Side-chain swaps in an antibody against a KTSC domain

The target is a KTSC domain-containing protein from Pseudomonadota: MKRRRVDSTNITSIGYDERTKILEIEFNSGSTYQYNNVPVSEYIKLINADSVGKHFHQNIKNNYGFKKL

The starting antibody Fv, with its heavy chain (HC) and light chain (LC) each numbered sequentially: VH: EVHLVESGGALVKPGGSLKLSCAASGFTFSNSQMSWVRQTPDKRLEWVATIYGKGGTTYYPDSVKGQFTISRDNAKNTLYLQMSSLKSEDTAMYYCSIHNDYGMEYWGQGTSVTVSS VL: DVLMTQTPLSLPVSLGDQASISCKSSQSIPNDPFQDDLEWYLQKPGQSPKLLVYKISNRLSGVPDRFSGSGSGTDFTLKISRVEAEDLGTYYCFQSAYQPSAFGGGTKLEIK

Predicted starting complex, target first:
């Protein structure tokens, strides 16, 4: 999945596939995670957030299941 | 503040079915990751199901996959565990819990399930 | 699936002793931002389990500073510097870095 770099202390890059509704996040640790059933509206809110890390923590972490790659 | 109450535990015969409930209050239920955890008579803890908030994804260990179904009713603030084809090894205290930023900080008091002839 | 192995299964102590509980995972547990990874729970007799330590080493608010978690990779430790009567019960490690999540087998802390 193609990812865009973001300005965050904890997140390096974010990608999204609208067809599969998979959100992919590369953390500054070098690890990559995929999040399931994420609507495009949630992705748009995440990439436009004042703090991407805070938005992830508050809105993504407990709402969407994940797979560590 | 956060309050969880499990119910529906019973004595059932092998092969039977049972549906557990967890009534929840004091938090935004629809945004919460919640789990069922069981404790067998030997005091081992086993995580048996998780359901996520808005995305609705569920996870199970292989030991109960296809046998247990976790579900939620956001209008009633209630979590469920549907159990089928019950076996003696399913005898346990069943807890519901909420995952927050720290982990499973809040637990109910449990409901007892006994599977016996 | 990740297997969590705790030792010892039973840990008899005198009050005031240091106690040390080991948890070993069959697979390395990452320490990634925002991700749950390794937690410690205490279940006192007649009570539901309670979260003590999250993200390997962080004490939940209200947990005494005599509890300390440490470790990385596959090897994790919970230490109690001076055991008090309210610390007695069964301790469980829990990994949630991978699905399915898993508990360790438990360690019973009890008086000699």
């Amino acid at each position: 999945m193609k990812r865009r770099r973001v300005d965050s202390t904890n997140i390096t890059s974010i990608g999204y596939d609208e067809r599969t509704k998979i959100l992919e996040i590369e953390f500054n640790s070098g690890s990559t995670y995929q999040y399931n059933n994420v609507p495009v509206s949630e992705y748009i809110k995440l990439i436009n957030a004042d703090s991407v890390g805070k938005h992830f923590h508050q809105n993504i972490k407990n709402n969407y299941g994940f797979k560590k790659l | 503040e956060v309050h969880l109450v499990e119910s529906g535990g019973a004595l059932v015969k092998p092969g039977g079915s049972l549906k557990l409930s967890c009534a929840a209050s004091g938090f935004t239920f629809s945004n919460s990751q919640m789990s069922w955890v069981r404790q067998t008579p030997d005091k081992r803890l086993e995580w048996v199901a998780t359901i996520y908030g808005k995305g609705g994804t569920t996870y199970y260990p292989d030991s109960v996959k296809g046998q247990f179904t976790i579900s939620r009713d956001n209008a009633k603030n209630t979590l469920y565990l549907q159990m089928s084809s019950l076996k003696s090894e399913d005898t346990a205290m069943y807890y519901c819990s909420i995952h927050n930023d720290y982990g499973m900080e809040y637990w109910g008091q449990g409901t007892s399930v006994t599977v016996s002839s | 699936d990740v297997l969590m192995t705790q030792t010892p299964l039973s840990l008899p102590v005198s009050l005031g002793d240091q106690a040390s509980i080991s948890c070993k995972s069959s697979q390395s547990i990452p320490n990634d931002p925002f991700q749950d990874d390794l937690e410690w729970y205490l279940q006192k007799p007649g009570q539901s389990p309670k979260l003590l330590v999250y993200k390997i080493s962080n004490r939940l608010s209200g947990v005494p500073d005599r509890f300390s978690g440490s470790g990385s990779g596959t090897d994790f430790t919970l230490k109690i510097s001076r055991v008090e009567a309210e610390d007695l019960g069964t301790y469980y490690c829990f990994q949630s870095a991978y699905q399915p999540s898993a508990f360790g087998g438990g360690t019973k802390l009890e008086i000699k």

All structures and binding effects here are computer predictions, not measurements.

1. We begin with LC Phe34Trp. This CDR-L1 phenylalanine nestles among target Asn10, Phe27, Gly53, Phe56 and His57. Predicted affinity decreases sharply, so the starting design remains our parent. Tryptophan picks up side-chain contact with target Lys61 but loses Phe27, and HC contacts around target Asn62 rearrange. The larger ring probably cannot settle into the same space.

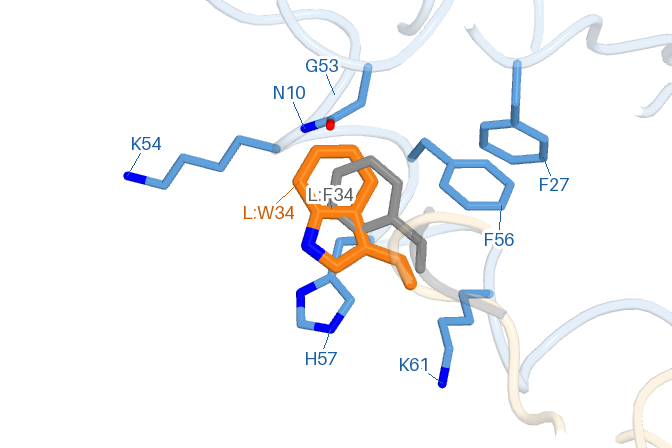
LC Phe34Trp near target Phe27, Phe56, His57 and Lys61, with the old side chain gray, the new one orange and the target's residues blue. Dashes in these pictures mark polar contacts in a single prediction; some don't hold up in repeat predictions, and the text doesn't count them.

2. Next is HC Asn100Asp, in CDR-H3, where the asparagine only grazes target Lys61 and Asn62. Predicted binding is essentially unchanged, and we keep the parent. Aspartate merely brushes Asn62, so its charge seems to find no partner.

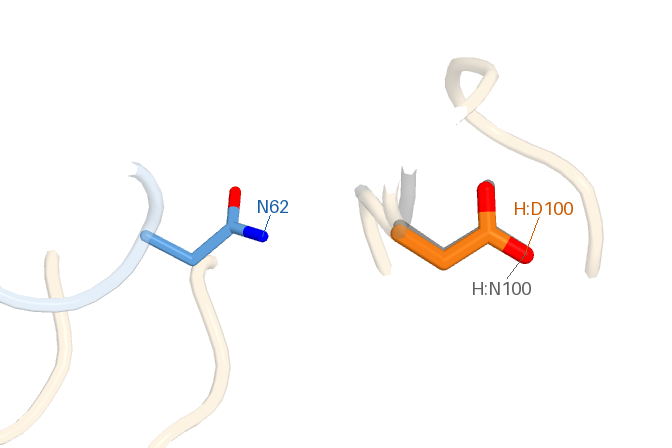
HC Asn100Asp beside target Asn62.

3. LC Gln35Val replaces a glutamine that rests against target Phe27 and Tyr33 and hydrogen-bonds to Tyr35, all on strands. The result is a large decrease in predicted affinity. Valine keeps both packing contacts but cannot make the hydrogen bond, which suggests that this aromatic patch needs a polar tip as well.

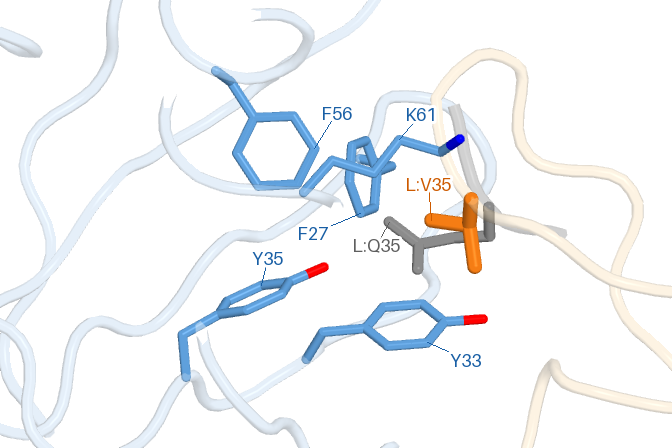
LC Gln35Val with target Phe27, Tyr33 and Tyr35.

4. One residue along, LC Asp36Glu lengthens an acid that forms a salt bridge with target Lys61. Predicted binding is reduced. Glutamate carries the same charge, yet the bridge is gone and it only skims target Asn62. One extra methylene apparently puts the carboxylate out of position.

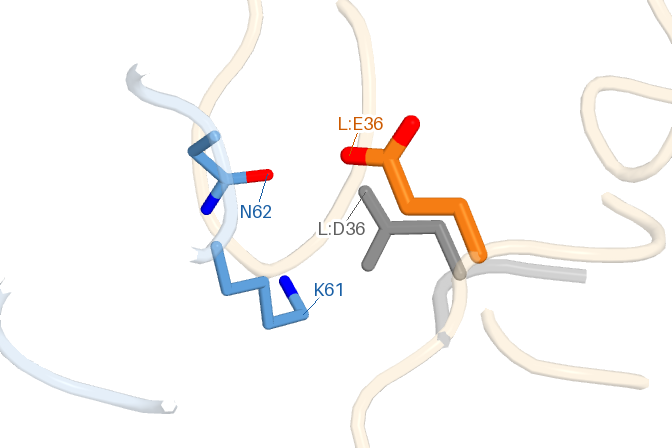
LC Asp36Glu with target Lys61 and Asn62.

5. Over in CDR-H2, we have HC Tyr52Val. The tyrosine lies along four consecutive target residues, Asn62, Asn63, Tyr64 and Gly65. Predicted affinity decreases steeply. The variant has no reliable modelled binding position, so we cannot read its contacts, but a small branched side chain is unlikely to cover that stretch.

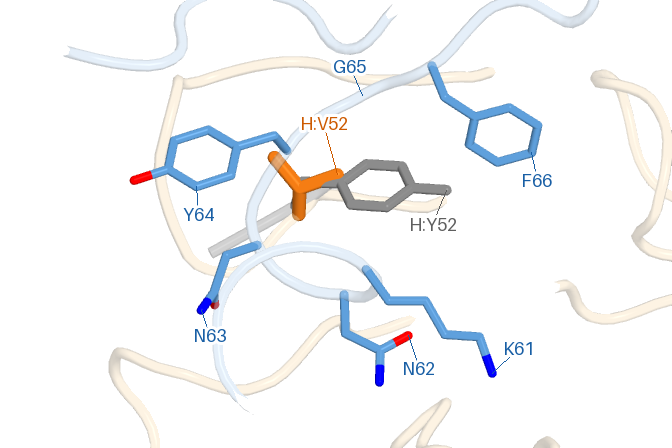
HC Tyr52Val at the target segment from Lys61 to Phe66.

6. HC Asn100Thr returns us to the asparagine at the fringe of target Lys61 and Asn62. Here predicted binding is greatly reduced. Threonine hardly meets Asn62, while HC Gln33 loses its packing on that residue and HC Gly53 its backbone hydrogen bond to it. The effect may be indirect, since threonine's own contacts don't explain it.

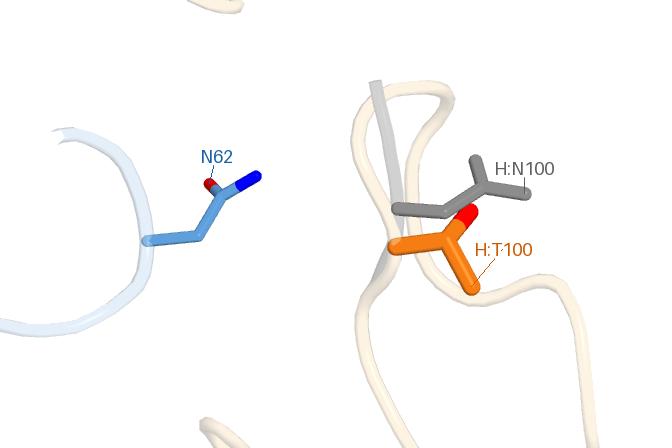
HC Asn100Thr beside target Asn62.

7. Consider HC Lys54Thr. This CDR-H2 lysine leans on target Asn63 and Tyr64, with a backbone-mediated hydrogen bond to Asn63. Predicted affinity decreases substantially. Threonine keeps the packing and bonds to the Asn63 backbone, but HC Gly55 loses its bond to Asn63 and HC Thr57 its bond to target Asn37. The local gain plausibly costs the loop its fit.

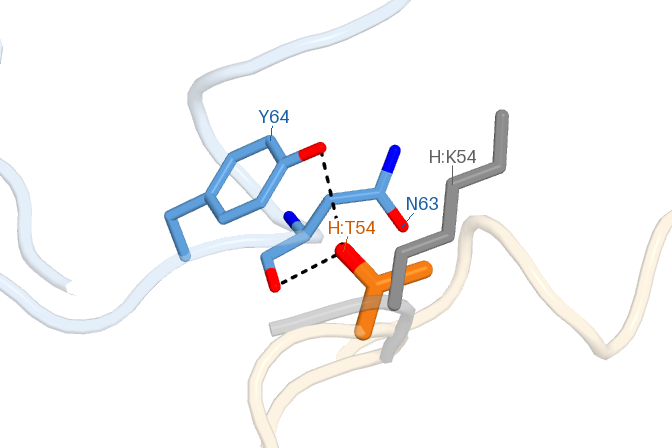
HC Lys54Thr against target Asn63 and Tyr64.

8. In CDR-H1, HC Gln33His exchanges a glutamine that both touches and hydrogen-bonds to target Asn62. We see strongly reduced predicted binding. Histidine preserves both contacts, but backbone bonds from HC Gly53 and Gly55 to target Asn62 and Asn63 disappear. Perhaps the rigid ring can reach its partner only by disturbing CDR-H2.

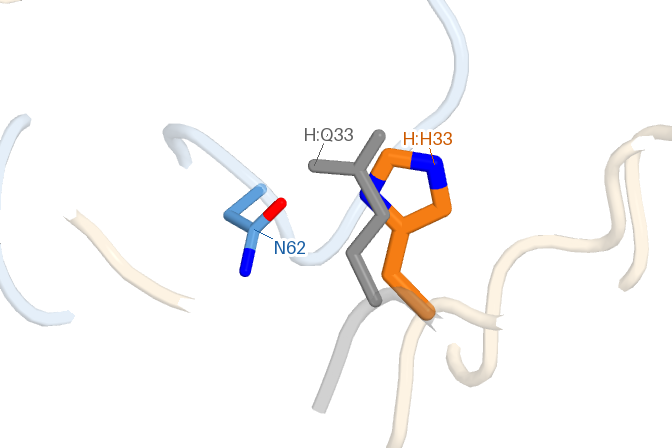
HC Gln33His with target Asn62.

9. LC Gln99Trp takes us to CDR-L3, where the glutamine sits against target Phe66. Predicted affinity increases, and this variant becomes the parent. Tryptophan has the same partner, but its broad indole ring probably covers the phenylalanine better than a narrow polar chain can.

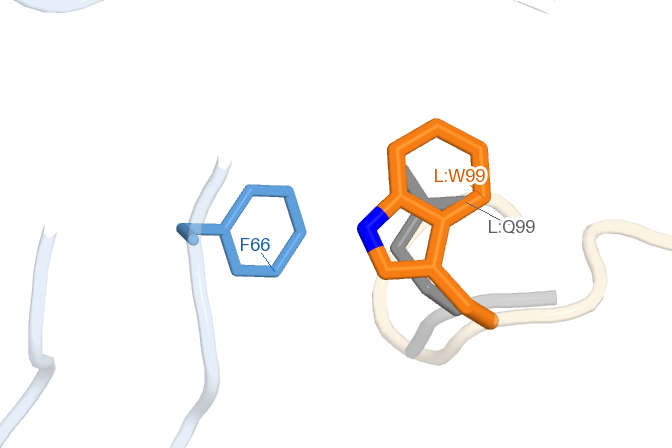
LC Gln99Trp against target Phe66.

10. On that parent comes HC Asp101Asn, at a CDR-H3 aspartate that contacts and hydrogen-bonds to target His57, in a helix. Predicted binding is improved, so we carry this swap forward too. Asparagine keeps those contacts and adds hydrogen bonds to the His57 backbone and target Asn62, although LC Phe34 loses a backbone bond to target Lys61. An amide donates as well as accepts hydrogen bonds, which likely explains the gain.

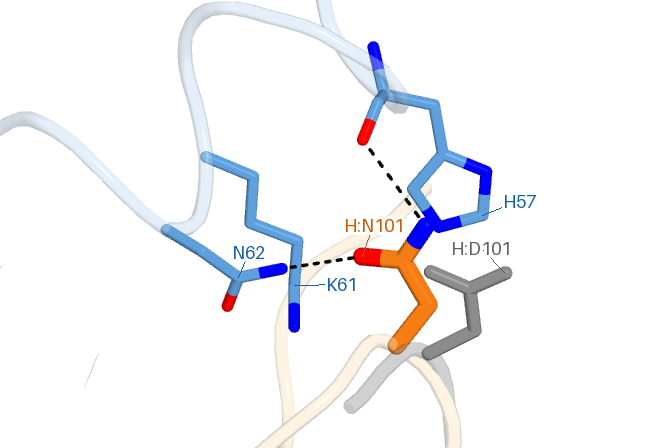
HC Asp101Asn with target His57, Lys61 and Asn62.

11. LC Ala97Leu enlarges a CDR-L3 residue that scarcely reaches target Phe66. Predicted binding stays about the same, and the swap is not kept. Leucine now meets target Tyr33 and Lys68, while HC Gly55 loses its backbone bond to target Asn63. The two effects may cancel.

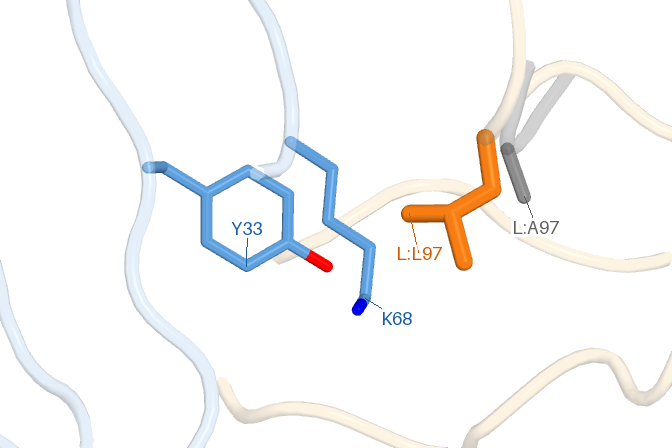
LC Ala97Leu with target Tyr33 and Lys68.

12. With HC Tyr52Leu we revisit the ring spanning target Asn62 to Gly65. The decrease in predicted affinity is large. Leucine reaches only Asn63 and Tyr64, and HC Gly55 and Thr57 both lose hydrogen bonds to target Asn37. Hydrophobic bulk seems a poor substitute for a long, flat ring.

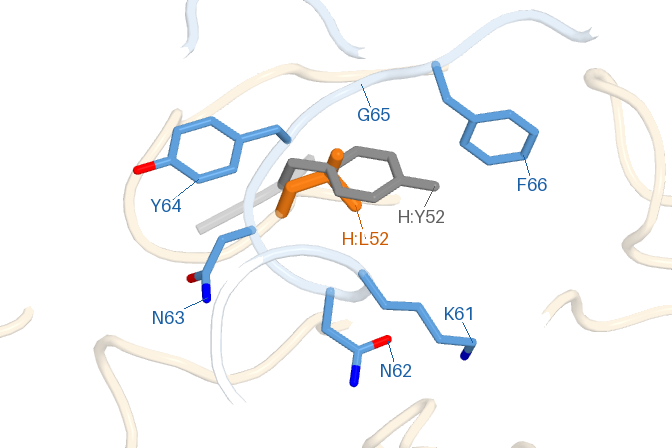
HC Tyr52Leu along target Asn62, Asn63, Tyr64 and Gly65.

13. HC Asn100Val puts a nonpolar group at the asparagine bordering target Lys61 and Asn62. Predicted binding is effectively unchanged, so the parent stands. Valine gains a backbone-mediated bond to Asn62, while HC Asn101 gives up packing and a hydrogen bond at target His57. Valine is branched like threonine, so branching alone is unlikely to explain that earlier loss, though the parents differ.

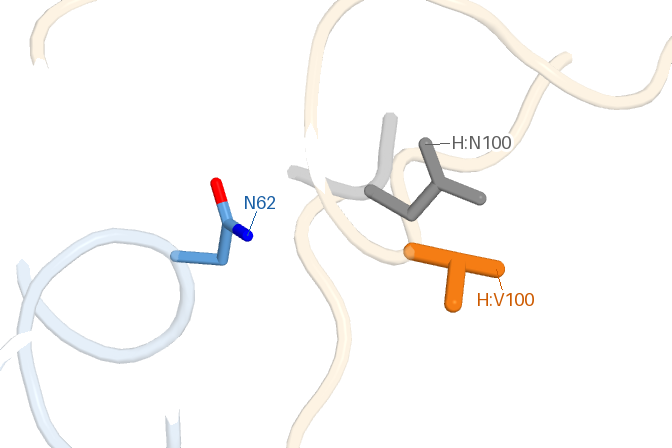
HC Asn100Val beside target Asn62.

14. Now take HC Asn101Phe, replacing the amide that hydrogen-bonds to target His57 and Asn62. Predicted affinity decreases, and asparagine stays. The ring lies against target His57 and Gln58 but makes none of those bonds. This part of the target appears to value polar partners over added surface.

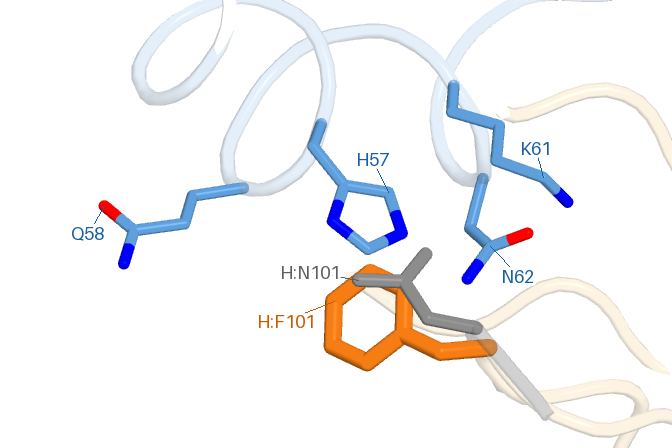
HC Asn101Phe with target His57, Gln58 and Asn62.

15. HC Tyr59Val alters a CDR-H2 tyrosine that covers target Gly65 and hydrogen-bonds to the Phe66 backbone. Predicted binding is much reduced. Valine has no lasting contact with the target, presumably because it lacks both the reach and the hydroxyl.

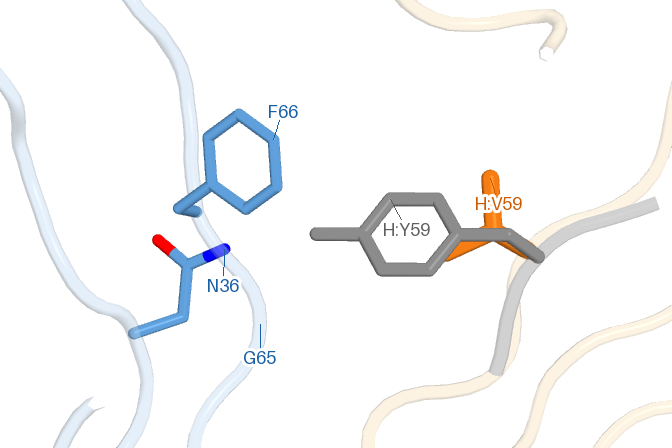
HC Tyr59Val near target Gly65 and Phe66.

16. We turn to HC Gln33Arg, at the glutamine that packs and bonds with target Asn62. Predicted affinity increases, giving us a new parent. Arginine holds both contacts, despite bringing its positive charge near target Lys61. LC Phe34 also gains contact with target Ile11 and recovers its backbone bond to Lys61. Unlike histidine, a long flexible chain may reach Asn62 without disturbing CDR-H2, though the contacts only partly explain the gain.

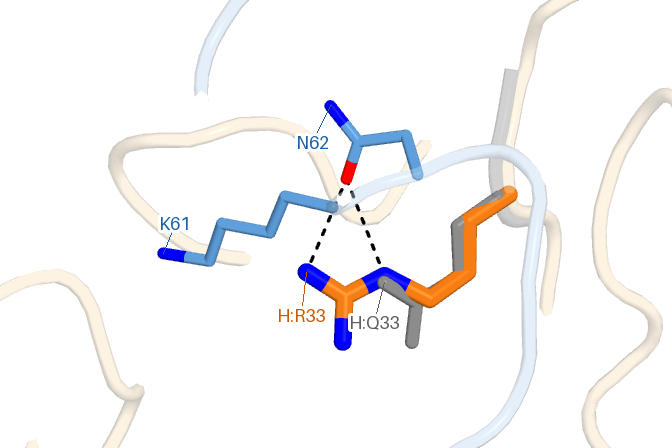
HC Gln33Arg with target Lys61 and Asn62.

17. LC Gln35Asp places an acid where glutamine meets target Phe27, Tyr33 and Tyr35. A large reduction in predicted binding follows. Aspartate touches and hydrogen-bonds to Tyr33 but loses the other two. Like valine, it misses Tyr35, suggesting that the position needs length and polarity together.

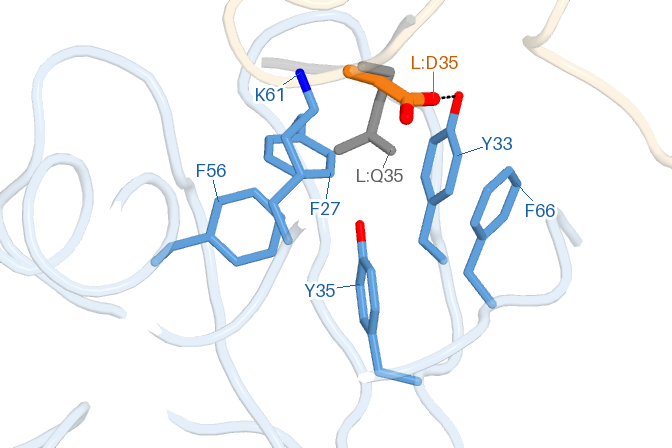
LC Gln35Asp with target Phe27, Tyr33 and Tyr35.

18. HC Tyr52Asn offers a small amide in place of the ring lying along target Asn62 to Gly65. Predicted affinity decreases drastically. As with valine, the complex cannot be modelled with confidence. Polar or nonpolar, every smaller replacement tried here fares badly, which points to the ring's size and shape.

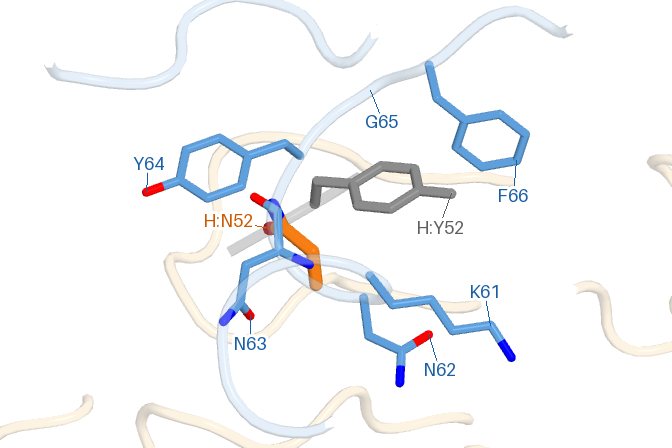
HC Tyr52Asn at the target segment from Lys61 to Phe66.

The best design overall carries LC Gln99Trp/HC Asp101Asn/HC Gln33Arg. Its predicted binding is greatly improved over the start, and its interface is modelled with confidence.

Its sequence is: VH: EVHLVESGGALVKPGGSLKLSCAASGFTFSNSRMSWVRQTPDKRLEWVATIYGKGGTTYYPDSVKGQFTISRDNAKNTLYLQMSSLKSEDTAMYYCSIHNNYGMEYWGQGTSVTVSS VL: DVLMTQTPLSLPVSLGDQASISCKSSQSIPNDPFQDDLEWYLQKPGQSPKLLVYKISNRLSGVPDRFSGSGSGTDFTLKISRVEAEDLGTYYCFQSAYWPSAFGGGTKLEIK

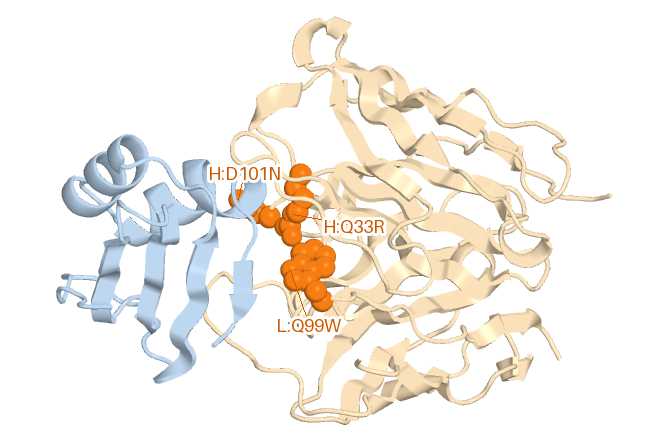
The final complex, with the target pale blue, the antibody pale orange and the side chains that differ from the start as orange spheres.

So what does this target want? The predictions favor aromatic rings at four places: HC Tyr52 along target Asn62 to Gly65, HC Tyr59 at target Gly65 and the Phe66 backbone, LC Trp99 on target Phe66, and LC Phe34 between target Phe27 and the helical Phe56 and His57.

Around those rings, they favor polar side chains of the right length. LC Gln35 reaches target Tyr35, LC Asp36 pairs with target Lys61, HC Asn101 links target His57 and Asn62, and the flexible HC Arg33 also engages Asn62. HC Lys54 is best retained, along with CDR-H2's hydrogen bonds to target Asn37, Asn62 and Asn63.

The predictions argue against shrinking either tyrosine, enlarging LC Phe34, shortening LC Gln35, lengthening LC Asp36, or putting a ring at HC 33 or 101. The swaps at the fringe, HC 100 and LC 97, bring no predicted gain, and threonine at HC 100 is one to avoid.